The target is an XRE family transcriptional regulator from Streptomyces.

Target sequence: MELAQEVGERLRRLRQGCGLSLSELARRSGVGKGTLSELETGRRNPTLETLYALTTALEAPLSTVVGPAPVQGAAVHAVLTDRVQDAAAVSEVYRIRIQSGAVQRSAAHVPGTEEHLLVFSGTARVGPASAPFEVSPGGHARWAADVPHQYEAVGRDVEGLLVVRYPVE

Starting nanobody, numbered sequentially along the chain: EVQLVESGGGLVQAGGSLRLSCAASGFEVEFLSMYWYRQAPGKQRVVVASINMDGIISYSNSVKGRFTISRDNAKNTVYLQMNSLKPEDTAVYYCARGLGLSRSRPDHWGQGTQVTVSS

Backbone model:
């Protein structure tokens, strides 16, 4: 309810500010025009996958449309906790839970995007879809997120901190 | 309809200053990356300054410290203040826009404004 309204307003503002029609954004993102309309009016709960499709088409960080409310994907529950920007990059910090029993698959983000994961508990299987790798509790990993990539919990749920770094320039 | 209209070019002596303006319509400059490019005679068009949707600014080394990009969201206009001009700054200056974070090629261009710096 609150998430859907806030995201919808931000999404519509961003799309209109870029000078794009619903049809044009739908075409660029691969999100159906009806789904996009429902998202913008707050009548559909957004998923992590759909929001990334839209923001990637707009070449904007996910945090442009996502506030502090949790967002759910197929396996990942994400809460934006901080956003840091400097001359080189925009970095988004998320507290995430990777839910066991499913795989979160992500399409490539904008070129040059990197992701970092610090695992608090559980064992994560993450990274490029072609060559995922495991990260144990207390471990840290970094991977290119401008290629298809994935997140999976090995055995039990994973708790961690995810940083998504969008280079500028 | 997306449009970018540059103004403020002209002839100026070395050491002088000019302020270029880029009036935008059909979109809001606040939501995109905005660029100034220049094209010297016989050369490729190159970026000299940019400002992204988050307000992060970048300059080429050749203009750093002399040029200042800024934007006025209320007027939907981007500026390039050019100080300490040199003959090598002579070029057609183009305003351009790109979606989001500056990794994409600009998707719209203005017609350009000529800047000529005499020695």
């Amino acid at each position: 309810m609150e998430l859907a309204q806030e995201v919808g307003e931000r999404l519509r503002r961003l799309r209109q500010g870029c000078g794009l029609s619903l049809s044009e954004l739908a075409r660029r993102s691969g999100v159906g025009k009806g789904t996009l309309s429902e998202l913008e009016t707050g009548r559909r709960n957004p998923t992590l996958e759909t929001l990334y499709a839209l923001t990637t088409a707009l070449e904007a960080p996910l945090s442009t449309v996502v506030g502090p409310a949790p967002v759910q994907g197929a396996a990942v529950h994400a809460v934006l906790t901080d956003r840091v920007q400097d001359a080189a990059a925009v970095s988004e910090v998320y507290r995430i839970r990777i839910q066991s029993g499913a795989v979160q698959r992500s399409a490539a983000h904008v070129p040059g995007t990197e992701e970092h994961l610090l695992v608090f508990s559980g064992t994560a299987r993450v990274g490029p879809a072609s060559a995922p790798f495991e990260v144990s509790p207390g471990g840290h990993a970094r991977w290119a997120a401008d290629v298809p990539h994935q997140y999976e919990a090995v055995g039990r749920d994973v708790e961690g901190l995810l940083v998504v770094r969008y280079p500028v320039e | 309809e997306v449009q970018l209209v540059e103004s403020g070019g002209g002839l100026v002596q070395a050491g002088g200053s000019l302020r270029l303006s880029c009036a935008a319509s059909g979109f809001e400059v606040e939501f995109l990356s905005m660029y100034w490019y220049r094209q010297a005679p016989g050369k490729q068009r190159v970026v000299v300054a940019s400002i992204n949707m988050d307000g992060i600014i970048s300059y080429s080394n050749s203009v750093k410290g002399r040029f200042t990009i800024s934007r006025d969201n209320a007027k939907n206009t981007v500026y390039l203040q050019m100080n300490s001009l040199k003959p090598e700054d002579t070029a057609v200056y183009y305003c351009a826009r790109g979606l989001g974070l500056s990794r994409s090629r600009p998707d719209h261009w203005g017609q350009g404004t000529q800047v000529t710096v005499s020695s």

All structures and binding outcomes here are computed predictions, untested by experiment.

## Candidate 1

Problem: In the binder's CDR2, Met53 rests on target Ala60, while Asp54 salt-bridges target Arg83 and hydrogen-bonds to target Gln85. What does Met53Lys + Asp54Thr do?

Solution: It is predicted to bind better and becomes the parent, the best design so far. Thr54 loses the salt bridge but keeps the backbone bond and packs against target Gln85, while Lys53 only grazes the surface. A new bond from binder Gly100 to target Glu59 may contribute.

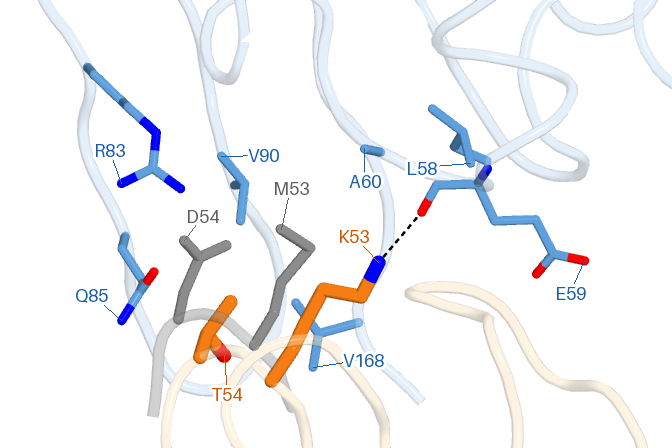
Met53Lys + Asp54Thr, with old side chains gray, new ones orange, and target residues including Ala60 and Gln85 blue. Each close-up shows one of several predicted models, with close polar atoms joined by dashes; the discussion ignores those that don't recur across predictions.

## Candidate 2

Problem: Binder Ile56 contacts target Ala87, Leu101 meets target Ala60, Pro61 and Tyr166, and Arg103 grazes target Glu169. How does Ile56Leu + Leu101Phe + Arg103Leu fare?

Solution: It is predicted to bind worse. Leu56 and Phe101 both add target Val168 to their existing contacts, so the contacts do not explain the decline.

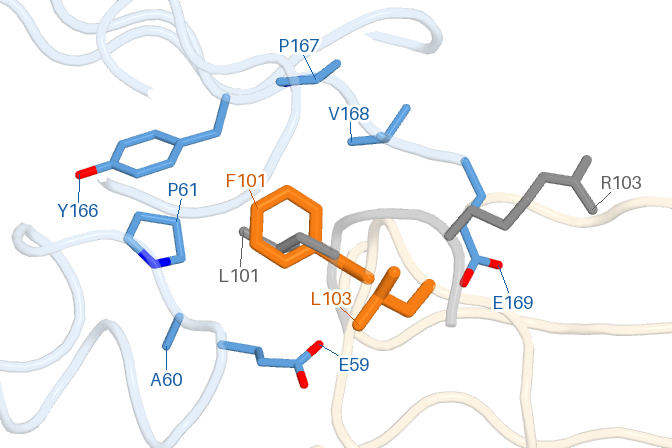
Leu101Phe + Arg103Leu near target Pro61, Tyr166 and Glu169.

## Candidate 3

Problem: In CDR1, Gly26 brushes target Gly19, and Phe27 skims target Gly17 through Gly19. What follows from Gly26Gln + Phe27His?

Solution: A much weaker binder is expected. No reliable complex emerges; perhaps the loop's shape depends on glycine's flexibility or phenylalanine's hydrophobic ring.

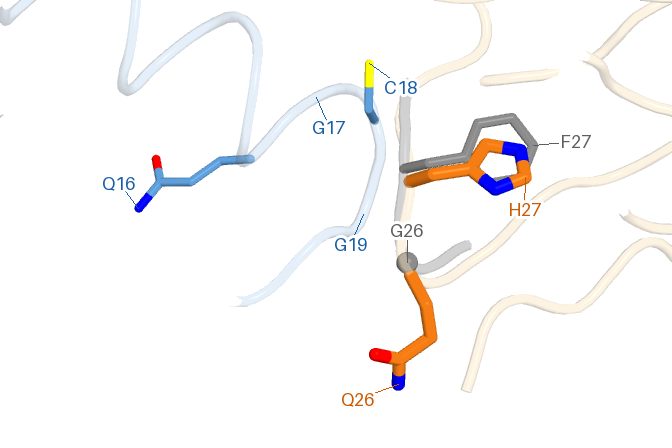
Gly26Gln + Phe27His near target Gly17, Cys18 and Gly19.

## Candidate 4

Problem: In CDR3, Ser102 and Ser104 lightly touch target Glu59 and Glu169, the former also target Pro111 and Pro167. What does Ser102Trp + Ser104His do?

Solution: The pair is predicted to be neutral, and the parent stays. Trp102 lies against target Val110, Pro111 and Pro167, but binder Leu101 loses target Tyr166, possibly cancelling the gain.

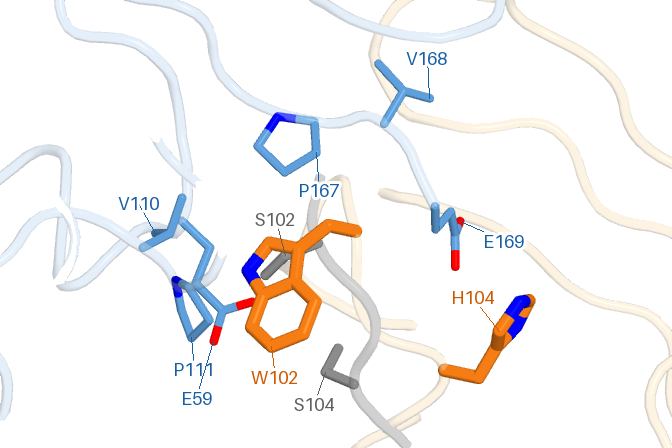
Ser102Trp + Ser104His near target Val110, Pro111 and Pro167.

## Candidate 5

Problem: Binder Ser33 has no lasting contact, Leu99 rests on target Cys18 and Glu59, and Ser102 brushes target Pro111. How does Ser33Asn + Leu99Pro + Ser102Arg compare?

Solution: It is predicted to bind more weakly. Arg102 packs against target Pro111, but Pro99 makes only glancing contact, and hydrogen bonds to target Cys18 and Glu169 disappear. Proline may distort CDR3.

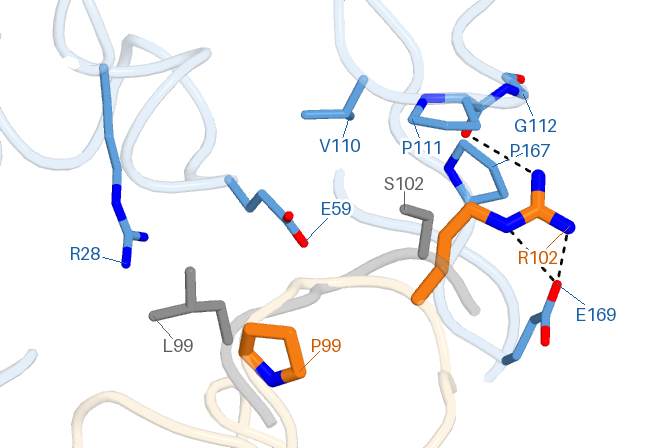
Leu99Pro + Ser102Arg near target Glu59 and Pro111.

## Candidate 6

Problem: CDR3's Arg97 hydrogen-bonds to the backbone of target Cys18, while binder Ser33 lacks a steady partner. What about Ser33Asn + Arg97Met?

Solution: These replacements are predicted to be deleterious. Methionine's side chain cannot donate that bond, and binder Leu99 loses its packing, suggesting that arginine helps position the loop.

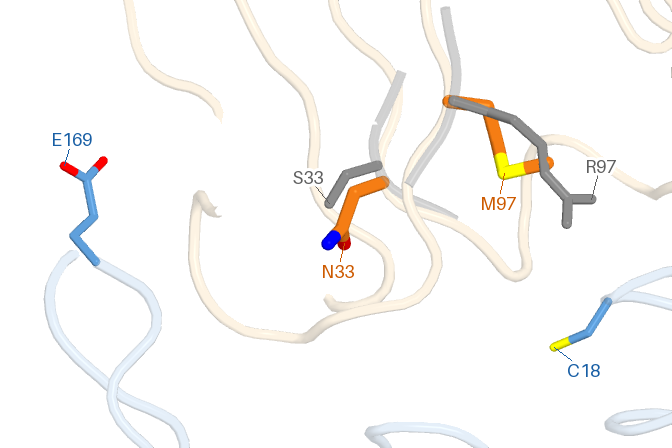
Ser33Asn + Arg97Met with target Cys18 and Glu169.

## Candidate 7

Problem: CDR1's Phe31 lies on a target helix at Arg13, Leu14 and Gly17, and binder Arg103 grazes target Glu169. What does Phe31Ala + Arg103Lys do?

Solution: Binding is predicted to be far worse, with no dependable placement. Since the lysine replacement is conservative, losing the ring against the helix is the likelier cause.

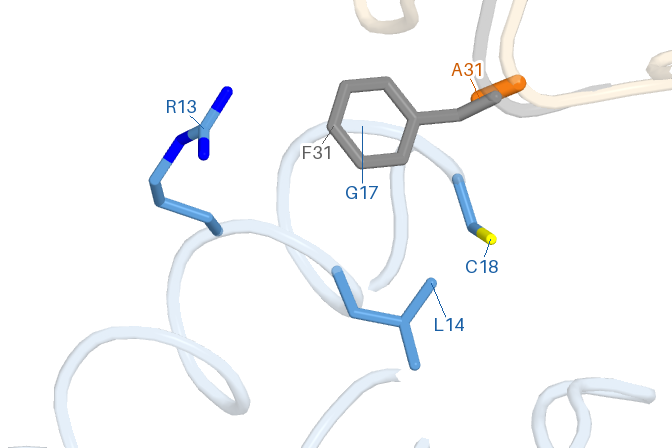
Phe31Ala near target Arg13, Leu14 and Gly17.

## Candidate 8

Problem: Binder Leu32 skims target Gly17 and Cys18, and Leu101 contacts target Ala60, Pro61 and Tyr166. How does Leu32Tyr + Leu101Arg fare?

Solution: It is expected to be a much weaker binder. Its contacts are uncertain, but a charge probably suits this largely nonpolar patch poorly, and tyrosine may crowd the helix.

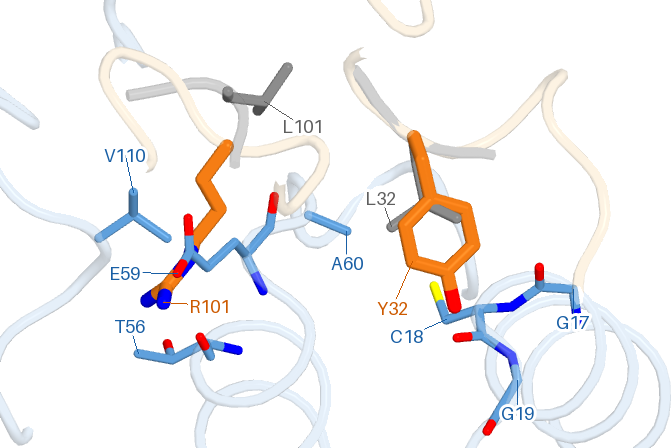
Leu32Tyr + Leu101Arg overlaid on the parent's pose, near target Cys18 and Ala60.

## Candidate 9

Problem: Binder Lys53 brushes target Leu58 through Ala60, and Leu99 meets target Cys18 and Glu59. What follows from Lys53Tyr + Leu99Asn?

Solution: The candidate is predicted to bind far more weakly and cannot be placed reliably. Polar asparagine may sacrifice leucine's packing, or tyrosine may fit poorly.

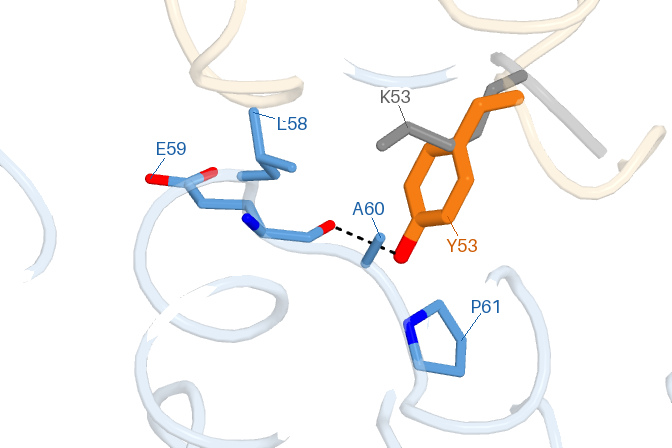
Lys53Tyr near target Leu58, Glu59 and Ala60.

## Candidate 10

Problem: Binder Ile56 rests on target Ala87, while binder Lys53 and Ser102 both graze target Glu59. What does Lys53Ile + Ile56Tyr + Ser102Phe do?

Solution: The combination is predicted to be strongly deleterious. Crowding is possible, but without a trustworthy structure the cause remains open.

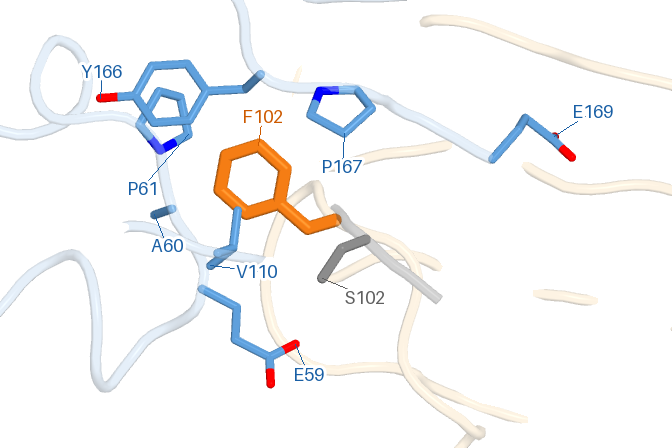
Ser102Phe near target Val110, Pro167 and Glu169.

## Candidate 11

Problem: Binder Phe27 skims target Gly17 through Gly19, and Leu101 sits against target Ala60, Pro61 and Tyr166. How does Phe27Ser + Leu101Asp compare?

Solution: Far worse binding is predicted, with no clear arrangement. Aspartate would bring negative charge to a nonpolar patch flanked by target Glu59 and Glu169, and serine may unsettle CDR1.

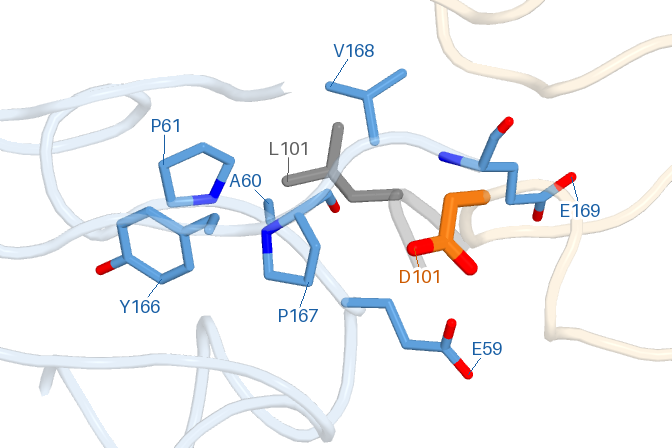
Leu101Asp overlaid on the parent's pose, near target Glu59, Pro61 and Tyr166.

## Candidate 12

Problem: Binder Thr54 contacts target Gln85, and Leu101 meets target Ala60, Pro61 and Tyr166. What about Thr54Phe + Leu101Phe?

Solution: This candidate is predicted to bind more tightly and becomes the parent. Phe54 adds target Pro61, Val90 and Val168, while Phe101 adds target Glu59, Val110 and Val168. The rings plausibly cover one hydrophobic surface together. Phe101 also appears in candidate 2, so it does not guarantee a gain.

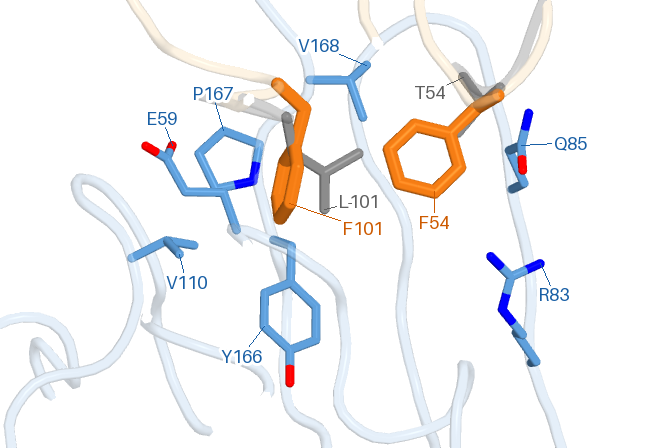
Thr54Phe + Leu101Phe near target Gln85, Val110 and Val168.

## Candidate 13

Problem: Binder Lys53 now hydrogen-bonds to the backbone of target Leu58 and Glu59, and Phe101 covers the patch around target Pro61. What does Lys53Met + Phe101Asn do?

Solution: A much weaker binder is expected, and no convincing complex forms. The starting design docks with Met53, so losing the hydrophobic side chain at 101 seems the larger problem.

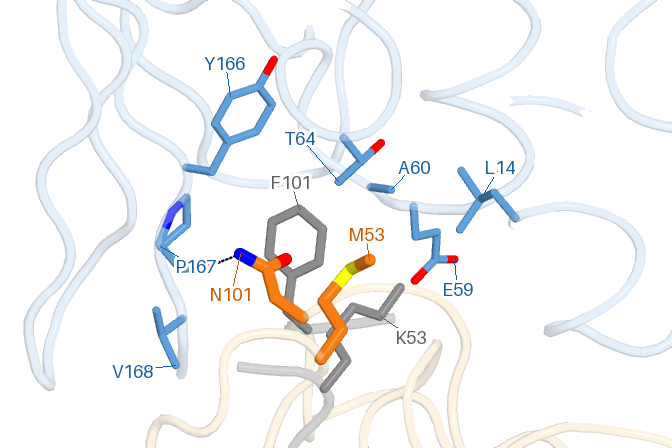
Lys53Met + Phe101Asn near target Glu59, Ala60 and Tyr166.

## Candidate 14

Problem: Binder Leu99 touches target Cys18 and Glu59, while binder Ser33 and Arg105 make no lasting contact. How does Ser33Gly + Leu99Phe + Arg105Asn fare?

Solution: The set is predicted to be beneficial and gives the next parent. Phe99 settles against target Cys18, Leu20 and Leu58, a nonpolar cluster that probably suits its ring. Gly33 and Asn105 remain without steady contacts but could act indirectly.

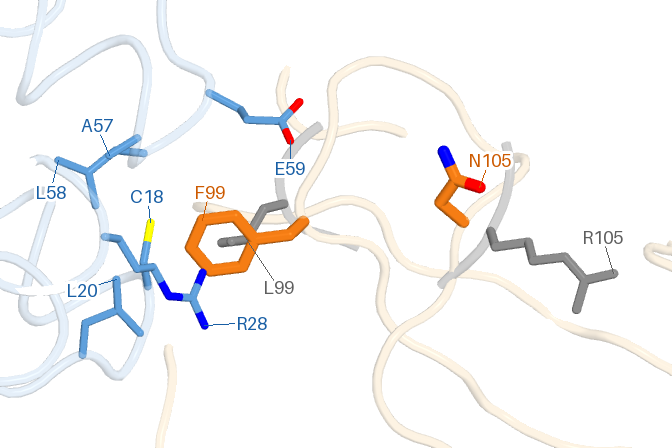
Leu99Phe + Arg105Asn with target Cys18, Leu20 and Leu58.

## Candidate 15

Problem: Binder Phe54 contacts target Pro61, Gln85, Val90 and Val168; binder Ser102 grazes target Glu169, and binder Asn105 has no steady partner. What follows from Phe54Asp + Ser102Gly + Asn105Arg?

Solution: It is predicted to bind far worse. Asp54 regains the salt bridge to target Arg83 but packs only against target Gln85, and binder Asn52 and Lys53 lose their bonds to the target backbone. The charge pair apparently cannot repay these losses.

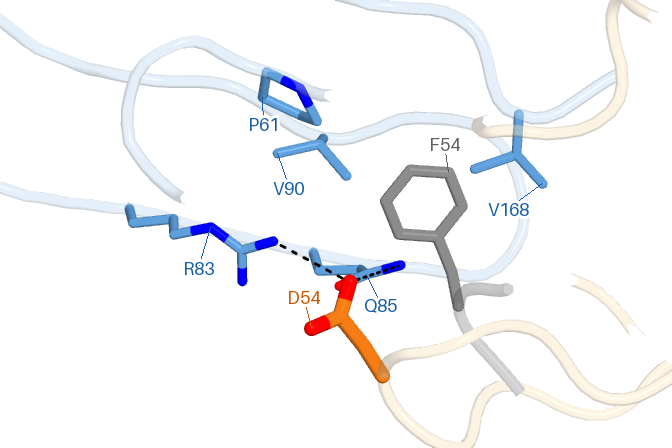
Phe54Asp near target Arg83, Gln85 and Val90.

## Candidate 16

Problem: Binder Phe54 covers target Pro61, Gln85, Val90 and Val168, and binder Arg103 leans on target Glu169. What does Phe54Val + Arg103Asn do?

Solution: Weaker binding is predicted. Val54 retains target Gln85 and Val90, and Asn103 makes a backbone bond to target Glu169. Though hydrophobic, valine seems too short to reach target Pro61 and Val168.

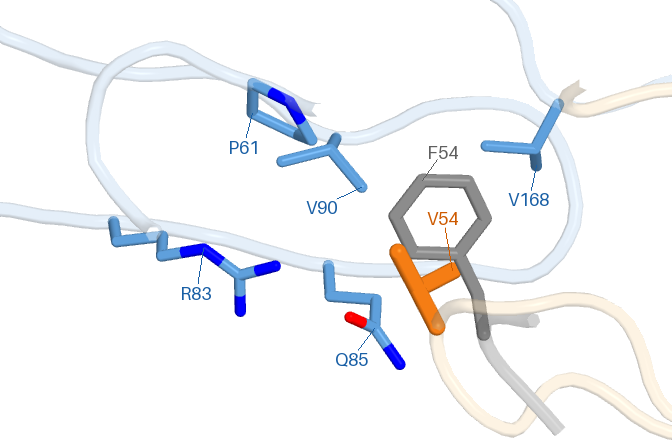
Phe54Val near target Pro61, Val90 and Val168.

## What the predictions favor

The best design overall is candidate 14: EVQLVESGGGLVQAGGSLRLSCAASGFEVEFLGMYWYRQAPGKQRVVVASINKFGIISYSNSVKGRFTISRDNAKNTVYLQMNSLKPEDTAVYYCARGFGFSRSNPDHWGQGTQVTVSS

It carries Ser33Gly + Met53Lys + Asp54Phe + Leu99Phe + Leu101Phe + Arg105Asn and is predicted to bind far better than the start, with moderate confidence in the modelled interface.

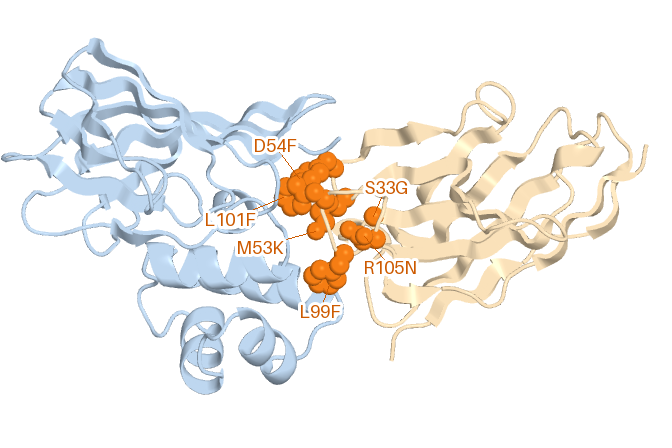
The final complex, with the target pale blue, the binder pale orange and replaced side chains as orange spheres.

Because the replacements come in groups, individual preferences are inferred. The predictions favor three large hydrophobic side chains on the binder: Phe54 on target Pro61, Val90 and Val168; Phe99 on target Cys18, Leu20 and Leu58; and Phe101 around target Pro61, Val110 and Tyr166. They also favor keeping binder Phe31 against the target helix and binder Lys53 donating hydrogen bonds to the target backbone. Binder Glu28 and Glu30, never varied, form salt bridges with target Arg13.

They disfavor charged or polar side chains at binder position 101, small ones at 54, proline or asparagine at 99, and disturbing binder Arg97 or the Gly26 and Phe27 pair.